Scientist: What is the target, and where is its site?

Colleague: It is a glutaredoxin domain-containing protein from Bacillaceae, possibly just one domain of it. The site consists mostly of loops and neighbouring helices.

Scientist: The target sequence is: MSTSIIVYTQQSCSHCHRQMEWMNKKHIPFEERDISNEDCRNEFLDLEGKGTPLTLLKSKNTNEIITGFNEKMLAKRLLLD

The starting antibody Fv is: VH: EVQLQQSGPDLVKPGASVKISCKTSGYTFTEYHMHWVKQSHGKSLEWIGGIYPKDGSASYNQKFKDKATMTVDKSSSTGYMELRSLTSEDSAVYYCTREEVSEEGGIGLAYWGQGTLVTVSS VL: DIQMTQTTSSLSASLGDRVTITCSASQGIENFLNWYQQKPDGTVKLLIYYSDDLASGVPSRFSGSGSGTDYSLTISNLEPEDIATYYCQQILLLPYTFGGGTKLEIK

A model of the two together, with the target as the first chain:
Amino acid sequence: MSTSIIVYTQQSCSHCHRQMEWMNKKHIPFEERDISNEDCRNEFLDLEGKGTPLTLLKSKNTNEIITGFNEKMLAKRLLLD
Amino acid sequence: EVQLQQSGPDLVKPGASVKISCKTSGYTFTEYHMHWVKQSHGKSLEWIGGIYPKDGSASYNQKFKDKATMTVDKSSSTGYMELRSLTSEDSAVYYCTREEVSEEGGIGLAYWGQGTLVTVSS
Amino acid sequence: DIQMTQTTSSLSASLGDRVTITCSASQGIENFLNWYQQKPDGTVKLLIYYSDDLASGVPSRFSGSGSGTDYSLTISNLEPEDIATYYCQQILLLPYTFGGGTKLEIK
Repeated sequence: MSTSIIVYTQQSCSHCHRQMEWMNKKHIPFEERDISNEDCRNEFLDLEGKGTPLTLLKSKNTNEIITGFNEKMLAKRLLLD
Repeated sequence: EVQLQQSGPDLVKPGASVKISCKTSGYTFTEYHMHWVKQSHGKSLEWIGGIYPKDGSASYNQKFKDKATMTVDKSSSTGYMELRSLTSEDSAVYYCTREEVSEEGGIGLAYWGQGTLVTVSS
Repeated sequence: DIQMTQTTSSLSASLGDRVTITCSASQGIENFLNWYQQKPDGTVKLLIYYSDDLASGVPSRFSGSGSGTDYSLTISNLEPEDIATYYCQQILLLPYTFGGGTKLEIK
């Protein structure tokens, strides 16, 4: 089962940079959506986002949201490490 | 203990440049954005920009894009901001700050240097 | 740029008072708002991020509230060390603009 991953980010966001670096290092593909863009911001707010990074894990039947750079939860959910 | 120690005050002539240093300790320098903030005498704070020390990527307030250049030296855990073509409008206290992020992703300027006074006079 | 307005530039209060400082944005900022305290000696401290999240080490007498364009910082029991200038800052869109500040003084 393929999981689609979207990471909502801001400019000058330390945890956004660290999360994306971690995901790239682990070869986890994702799409970055910067909330400075109005459409991306509206998506983020519709997900009830309160800060960045916000990670949306989309699978066939479920969407899961992870707030902040939670390396342990990301690893568990993606069955890495 | 997180500390940001800035270089001392500068008195400079119009048209010159100044380079302010911000030496850090108590944390991993490359993991957090460093921001720079201007405070003119008796006036509000202005965000100048932020730089990510690991790769040197920077974002600038458009107002300061042609005035300020932020750089870092990873080996000494020190950030720098150079102000060029100084005028009296550049006389201010300049702060370096380190970003902190809440568990939910809220961004704040949690740690501040003591400030560096720059005075531009003829 | 998003403009941040603190219409009260100076405020006097007595020790023990409940004090509220307000801040408004020129457009909705979705709780991406911080509060800072600058002491008379120039030292700056983060009090609140994300509208109502108390920063580490900040006394519980400080609280934040608001939504959309209108935000407030409240001190529930004014103490002598609270004499400072208070600034709001939006952090939704670059440049991350500050309000003009509210200077708090003791009567």

Colleague: H: and L: mark the heavy and light chains, each numbered sequentially, and unprefixed residues are the target's. All structures and binding outcomes here are computer predictions, not measurements. Each variant is built on and compared with the reference, the best design so far.

Scientist: Take L:Ile29 to Val with L:Leu93 to Ile. The first has no steady contact, and the second rests on Ser36.

Colleague: Computed binding holds level. L:Val29 also makes no lasting contact, while L:Ile93 leans on Arg41, apparently an even trade.

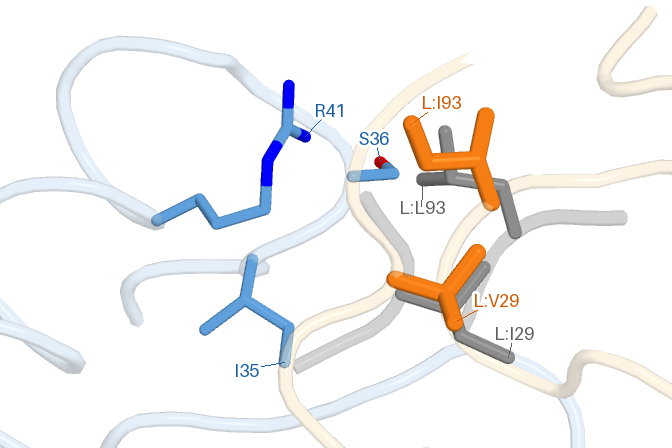
L:Leu93 to Ile and L:Ile29 to Val near Ser36 and Arg41, with old side chains gray, new ones orange and target residues blue. Here and below, any dashes link polar atoms that lie close in one sampled model; the text goes by what most predictions agree on, which may be fewer bonds.

Scientist: What about H:Glu31 to Asp, in CDR-H1? The glutamate forms a salt bridge and a backbone hydrogen bond with Arg18.

Colleague: Predicted binding is essentially unchanged. The shorter acid touches Arg18 without either bond, and H:Tyr52 gains a hydrogen bond to Glu21, which may compensate.

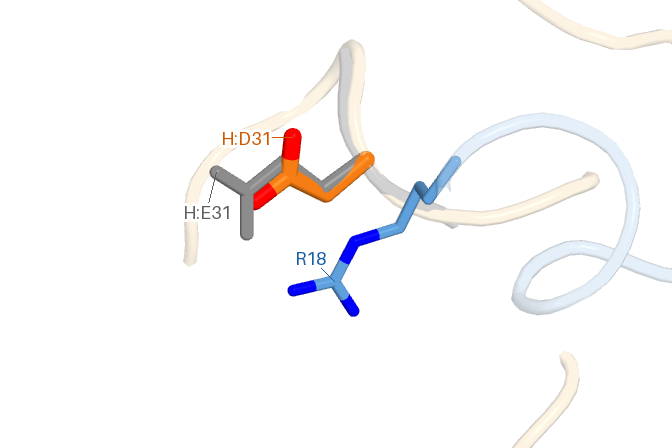
H:Glu31 to Asp beside Arg18.

Scientist: And H:Ile107 to Ser with L:Tyr50 to Trp? They lie against Cys13 and Lys50, respectively.

Colleague: The model sees little difference. Serine lets go of Cys13, but the larger ring covers Gly49 as well as Lys50, and L:Asp53 pairs with that lysine. Gains and losses may cancel.

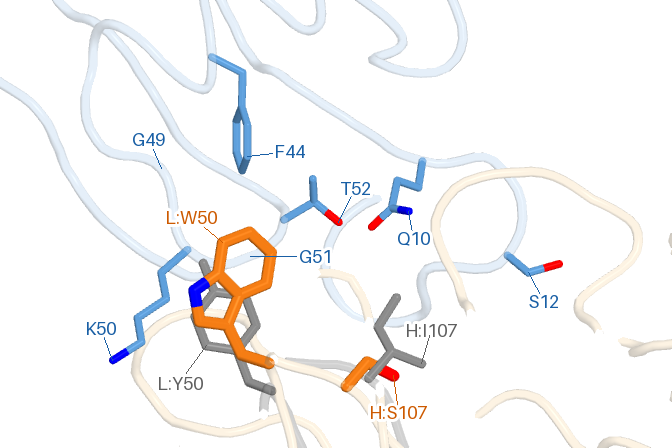
L:Tyr50 to Trp and H:Ile107 to Ser, with Gly49, Lys50 and Thr52.

Scientist: Consider H:Ser59 to Thr with H:Val101 to Asn. The serine grazes Ser12, and the valine sits against His15.

Colleague: There is no clear predicted gain or loss. H:Thr59 hydrogen-bonds to Gln11, perhaps offsetting how faintly H:Asn101 meets His15.

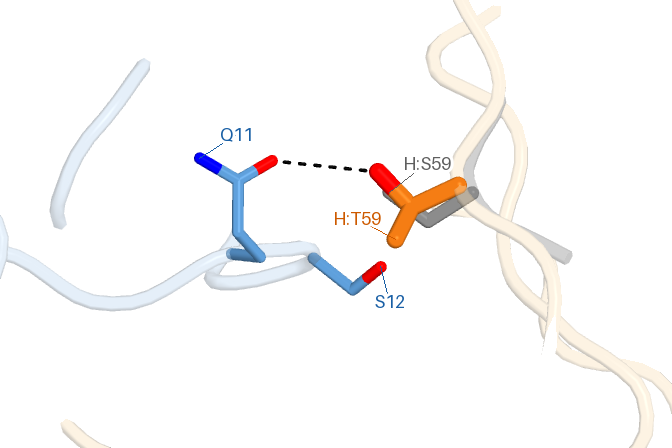
H:Ser59 to Thr near Gln11 and Ser12.

Scientist: How do H:Tyr52 to Lys and H:Gly105 to Ser fare? The ring contacts His17, and the glycine bonds to Thr52, backbone to backbone.

Colleague: Computed binding goes down sharply, and no reliable pose emerges. Losing the ring or restricting a flexible glycine could each be responsible.

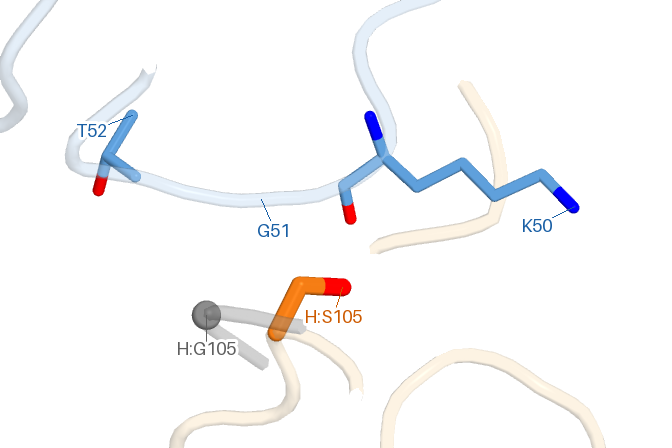
H:Gly105 to Ser, laid onto the reference pose beside Lys50, Gly51 and Thr52.

Scientist: Take H:His33 to Asn with L:Phe32 to Ser. The histidine touches Ser12, Cys13 and His17 and hydrogen-bonds to Ser14. The phenylalanine meets Gln10, Ile35, Phe44 and Gly51.

Colleague: This variant is less likely to bind, by the model, and its placement is uncertain. Shrinking both well-connected rings plausibly removes too much contact surface.

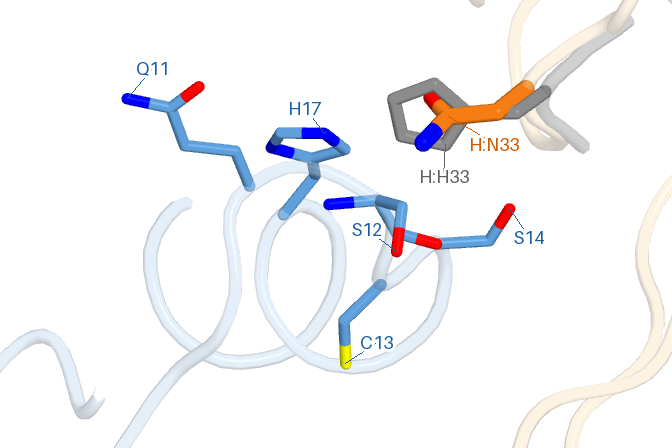
H:His33 to Asn near Ser12, Cys13, Ser14 and His17.

Scientist: What of H:Lys54 to Asn with L:Tyr50 to Phe? The lysine salt-bridges to Glu21, and the tyrosine lies on Lys50.

Colleague: Predicted binding stays about the same. Asparagine hydrogen-bonds to Glu21 and phenylalanine still covers Lys50, so neither the charge nor the hydroxyl seems essential.

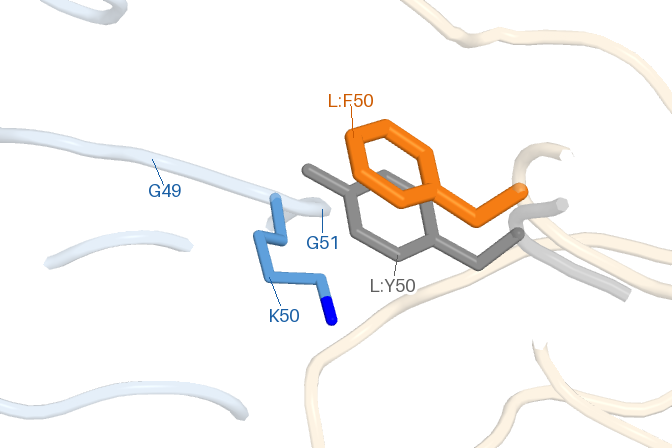
L:Tyr50 to Phe beside Gly49, Lys50 and Gly51.

Scientist: And L:Glu30 to Met with L:Tyr96 to Asp? The glutamate touches Leu45, and the tyrosine hydrogen-bonds to Gln11's backbone.

Colleague: That brings a large predicted loss, with no trustworthy pose. A short acid may substitute poorly for tyrosine's reach, though the methionine could also contribute.

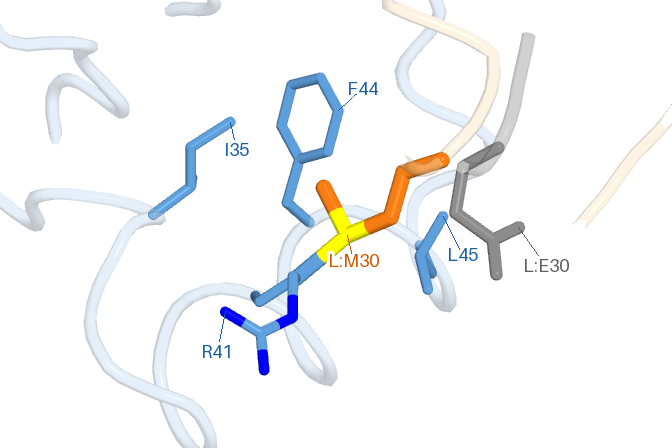
L:Glu30 to Met near Arg41, Phe44 and Leu45.

Scientist: What does L:Leu92 to Phe do alone? This CDR-L3 leucine rests on Arg41, and its backbone bonds to Gln10.

Colleague: It is predicted to bind more weakly. The ring keeps Arg41, but the Gln10 bond disappears, suggesting that extra bulk displaces the backbone.

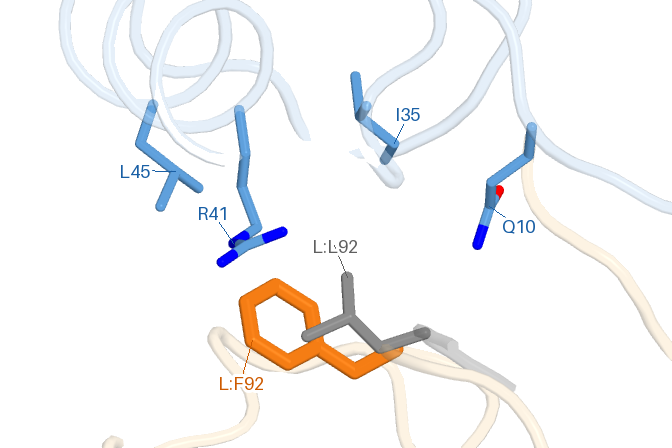
L:Leu92 to Phe near Gln10 and Arg41.

Scientist: Consider H:Glu31 to Arg with L:Leu93 to Ile, where the old residues contact Arg18 and Ser36, respectively.

Colleague: Computed binding goes down. H:Arg31 puts positive charge beside Arg18, while L:Ile93 only brushes Arg41. Since that isoleucine is tolerated in an earlier variant, repulsion is the likelier cause.

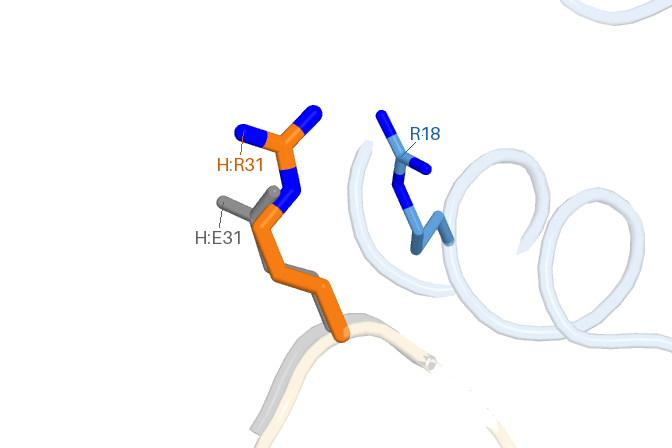
H:Glu31 to Arg beside Arg18.

Scientist: How about H:His33 to Leu with L:Leu94 to Glu? The histidine spans Ser12 to Ser14 and reaches His17, and the leucine touches Gln11.

Colleague: Predicted binding is stronger, and this becomes the reference. H:Leu33 lies along Ser12 to Ser14, keeping its backbone bond to Ser14. L:Glu94 hydrogen-bonds to Ser12's side chain and backbone. Giving that polar loop an acceptor may help, but the replacements' contributions cannot be separated.

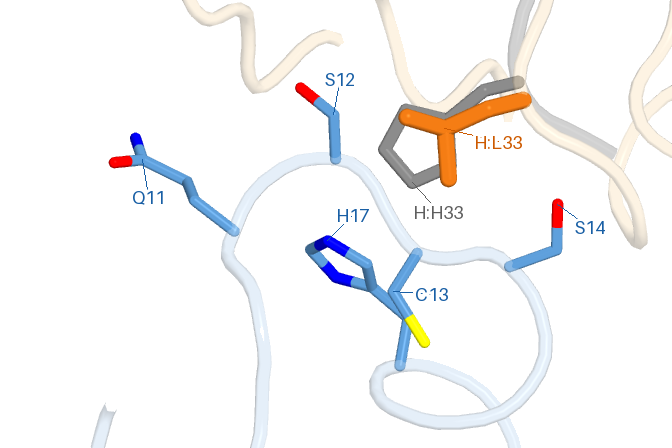
H:His33 to Leu near Ser12, Cys13 and Ser14.

Scientist: What about H:Val101 to His alone? The CDR-H3 valine contacts His15.

Colleague: Computed binding goes up, so the reference takes this replacement too. The histidine touches Cys13 and His15 and hydrogen-bonds to the backbone of Ser14 and His15. It probably combines reach with polar bonding in a way that neither valine nor the smaller asparagine does.

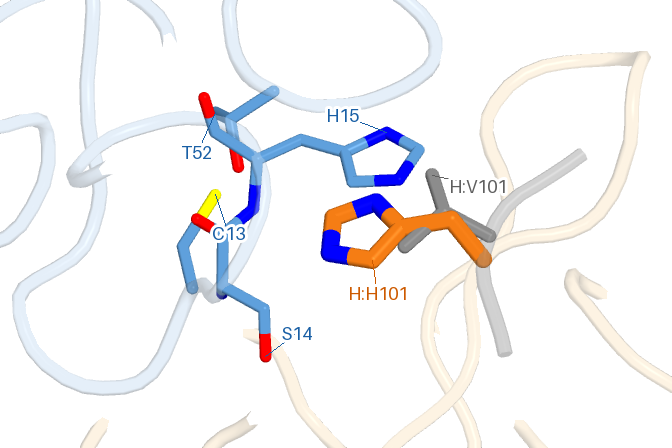
H:Val101 to His beside Cys13, Ser14 and His15.

Scientist: Take H:Leu33 to Val with H:Glu99 to Lys. The leucine contacts Ser12 and Ser14. The glutamate touches Cys13 and bonds to Ser14's side chain and backbone.

Colleague: The model makes this variant far less likely to bind. Valine keeps leucine's contacts, but lysine loses the Ser14 bonds, and H:His101 loses its backbone partners. The charge reversal is the likely cause, since lysine's amino group cannot accept those bonds.

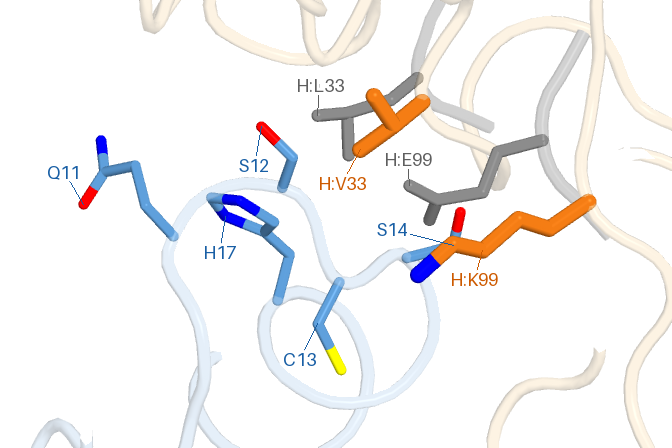
H:Leu33 to Val and H:Glu99 to Lys near Ser12, Cys13 and Ser14.

Scientist: And H:Glu31 to Asp with H:Glu99 to Asp? The first now simply rests on Arg18, while the second holds Ser14.

Colleague: The pair gives a predicted gain and joins the reference. H:Asp31 stays on Arg18, H:Asp99 keeps the Ser14 bonds, and H:Tyr32, H:Leu33 and framework H:Trp47 gain contacts along Ser12 to Ser14. H:Asp31 alone is neutral in the starting design, so the shorter acid at H:99 may be allowing a closer fit.

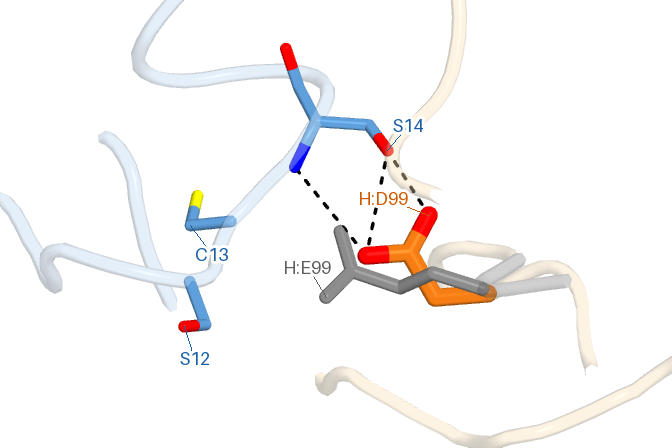
H:Glu99 to Asp beside Ser12, Cys13 and Ser14.

Scientist: What of L:Phe32 to Asn with L:Tyr96 to Glu? The phenylalanine lies against Phe44, Lys50 and Gly51, and the tyrosine against Ser12.

Colleague: Predicted binding is much weaker, and the pose shifts. L:Glu96 bonds to His15 and Arg18, while L:Asn32 just skims Phe69. The rings may be needed to hold the original orientation.

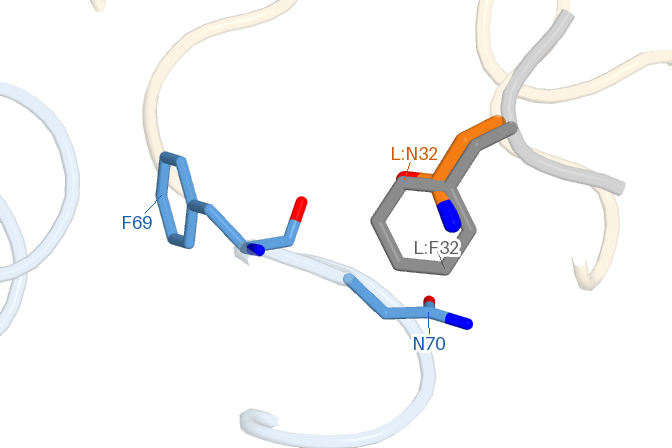
L:Phe32 to Asn near Phe69 and Asn70, with the old binder laid onto the new pose.

Scientist: Consider H:Ile107 to Val with L:Leu92 to Phe. The isoleucine touches Cys13, and the leucine still engages Gln10 and Arg41.

Colleague: Computed binding goes down steeply. Valine leaves Cys13, and phenylalanine reaches Leu45 but again forfeits the Gln10 bond. That forfeit probably matters, although the contacts don't explain the size of the drop.

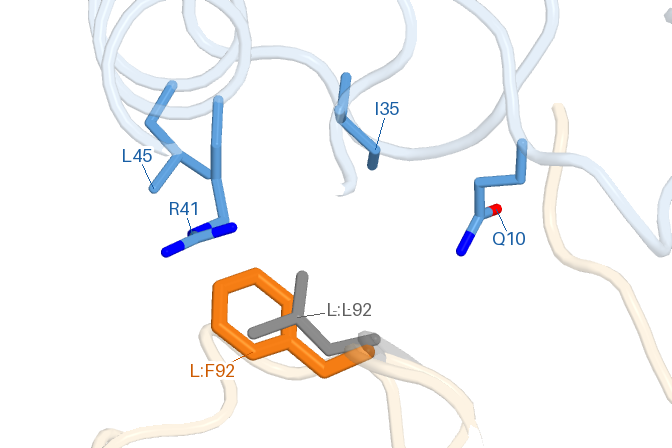
L:Leu92 to Phe near Gln10, Arg41 and Leu45.

Scientist: How about H:Gly106 to Phe with L:Glu30 to Ala? The glycine grazes Lys50 and Gly51, and the glutamate touches Leu45.

Colleague: This is predicted to bind more tightly and becomes the reference. H:Phe106 settles against Cys13 and takes over the Thr52 backbone bond from H:Gly105, while H:Glu103's backbone bonds to Thr67. L:Ala30 keeps Leu45. The ring may fill spare space, and alanine may suit a nonpolar neighbour, but neither replacement appears alone.

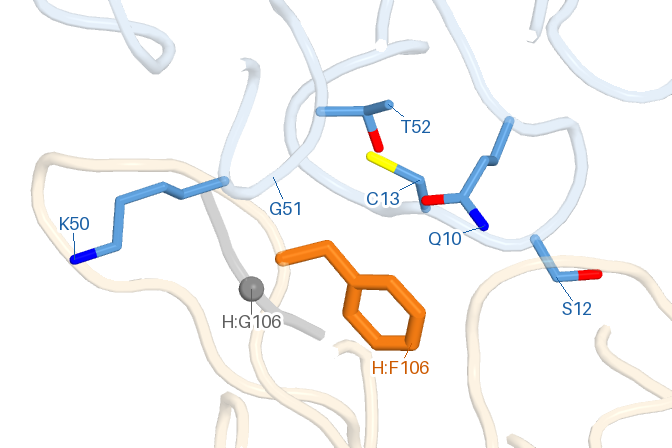
H:Gly106 to Phe near Cys13, Lys50, Gly51 and Thr52.

Scientist: And H:Gly105 to Asn with L:Tyr96 to Arg? The glycine brushes Gly51, Thr52 and Gly68. The tyrosine bonds to Gln10 and touches Ser12.

Colleague: The result is a predicted loss. Arginine bonds to Ser12's backbone instead of Gln10, and asparagine makes only glancing contact. H:His101 loses contacts and H:Glu103 its Thr67 bond, suggesting that either replacement could unsettle CDR-H3.

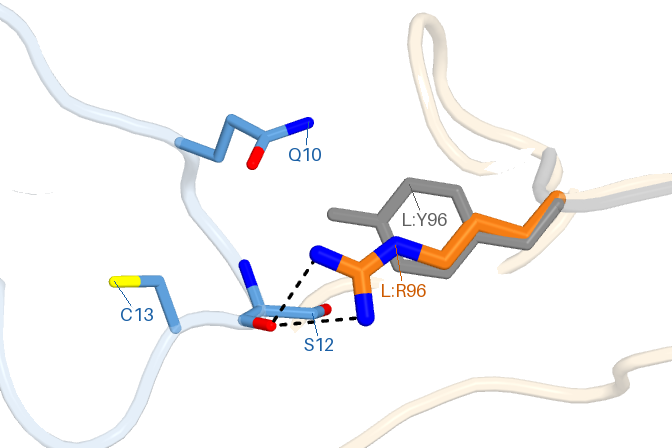
L:Tyr96 to Arg near Gln10, Ser12 and Cys13.

Scientist: Which design comes out best?

Colleague: The reference that gains H:Phe106 and L:Ala30, which also carries H:Asp31, H:Leu33, H:Asp99, H:His101 and L:Glu94. Its predicted binding is far stronger than the starting design's, and its interface is modelled with confidence.

Its sequence is: VH: EVQLQQSGPDLVKPGASVKISCKTSGYTFTDYLMHWVKQSHGKSLEWIGGIYPKDGSASYNQKFKDKATMTVDKSSSTGYMELRSLTSEDSAVYYCTRDEHSEEGFIGLAYWGQGTLVTVSS VL: DIQMTQTTSSLSASLGDRVTITCSASQGIANFLNWYQQKPDGTVKLLIYYSDDLASGVPSRFSGSGSGTDYSLTISNLEPEDIATYYCQQILLEPYTFGGGTKLEIK

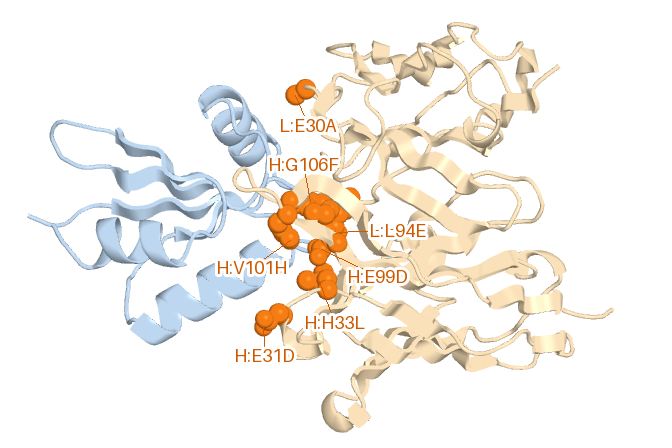
The final complex, with the target pale blue, the binder pale orange and side chains that differ from the start as orange spheres.

Scientist: So what does this target want from a binder?

Colleague: The predictions favor a close fit around Gln10 to His15, with hydrogen-bonding groups beside nonpolar surfaces. That means a short acid at H:99 for Ser14, histidine at H:101 for Cys13 and His15, and leucine at L:92, whose backbone holds Gln10. With support only from paired replacements, they also favor H:Leu33 along Ser12 and Ser14, L:Glu94 for Ser12, H:Phe106 against Cys13 and L:Ala30 by Leu45.

They argue against positive charge at H:31 or H:99 and a bulky ring at L:92. Keeping H:Gly105 and the rings of H:Tyr52, L:Phe32 and L:Tyr96 also looks prudent, since every variant replacing one shows a predicted loss, though always alongside another replacement.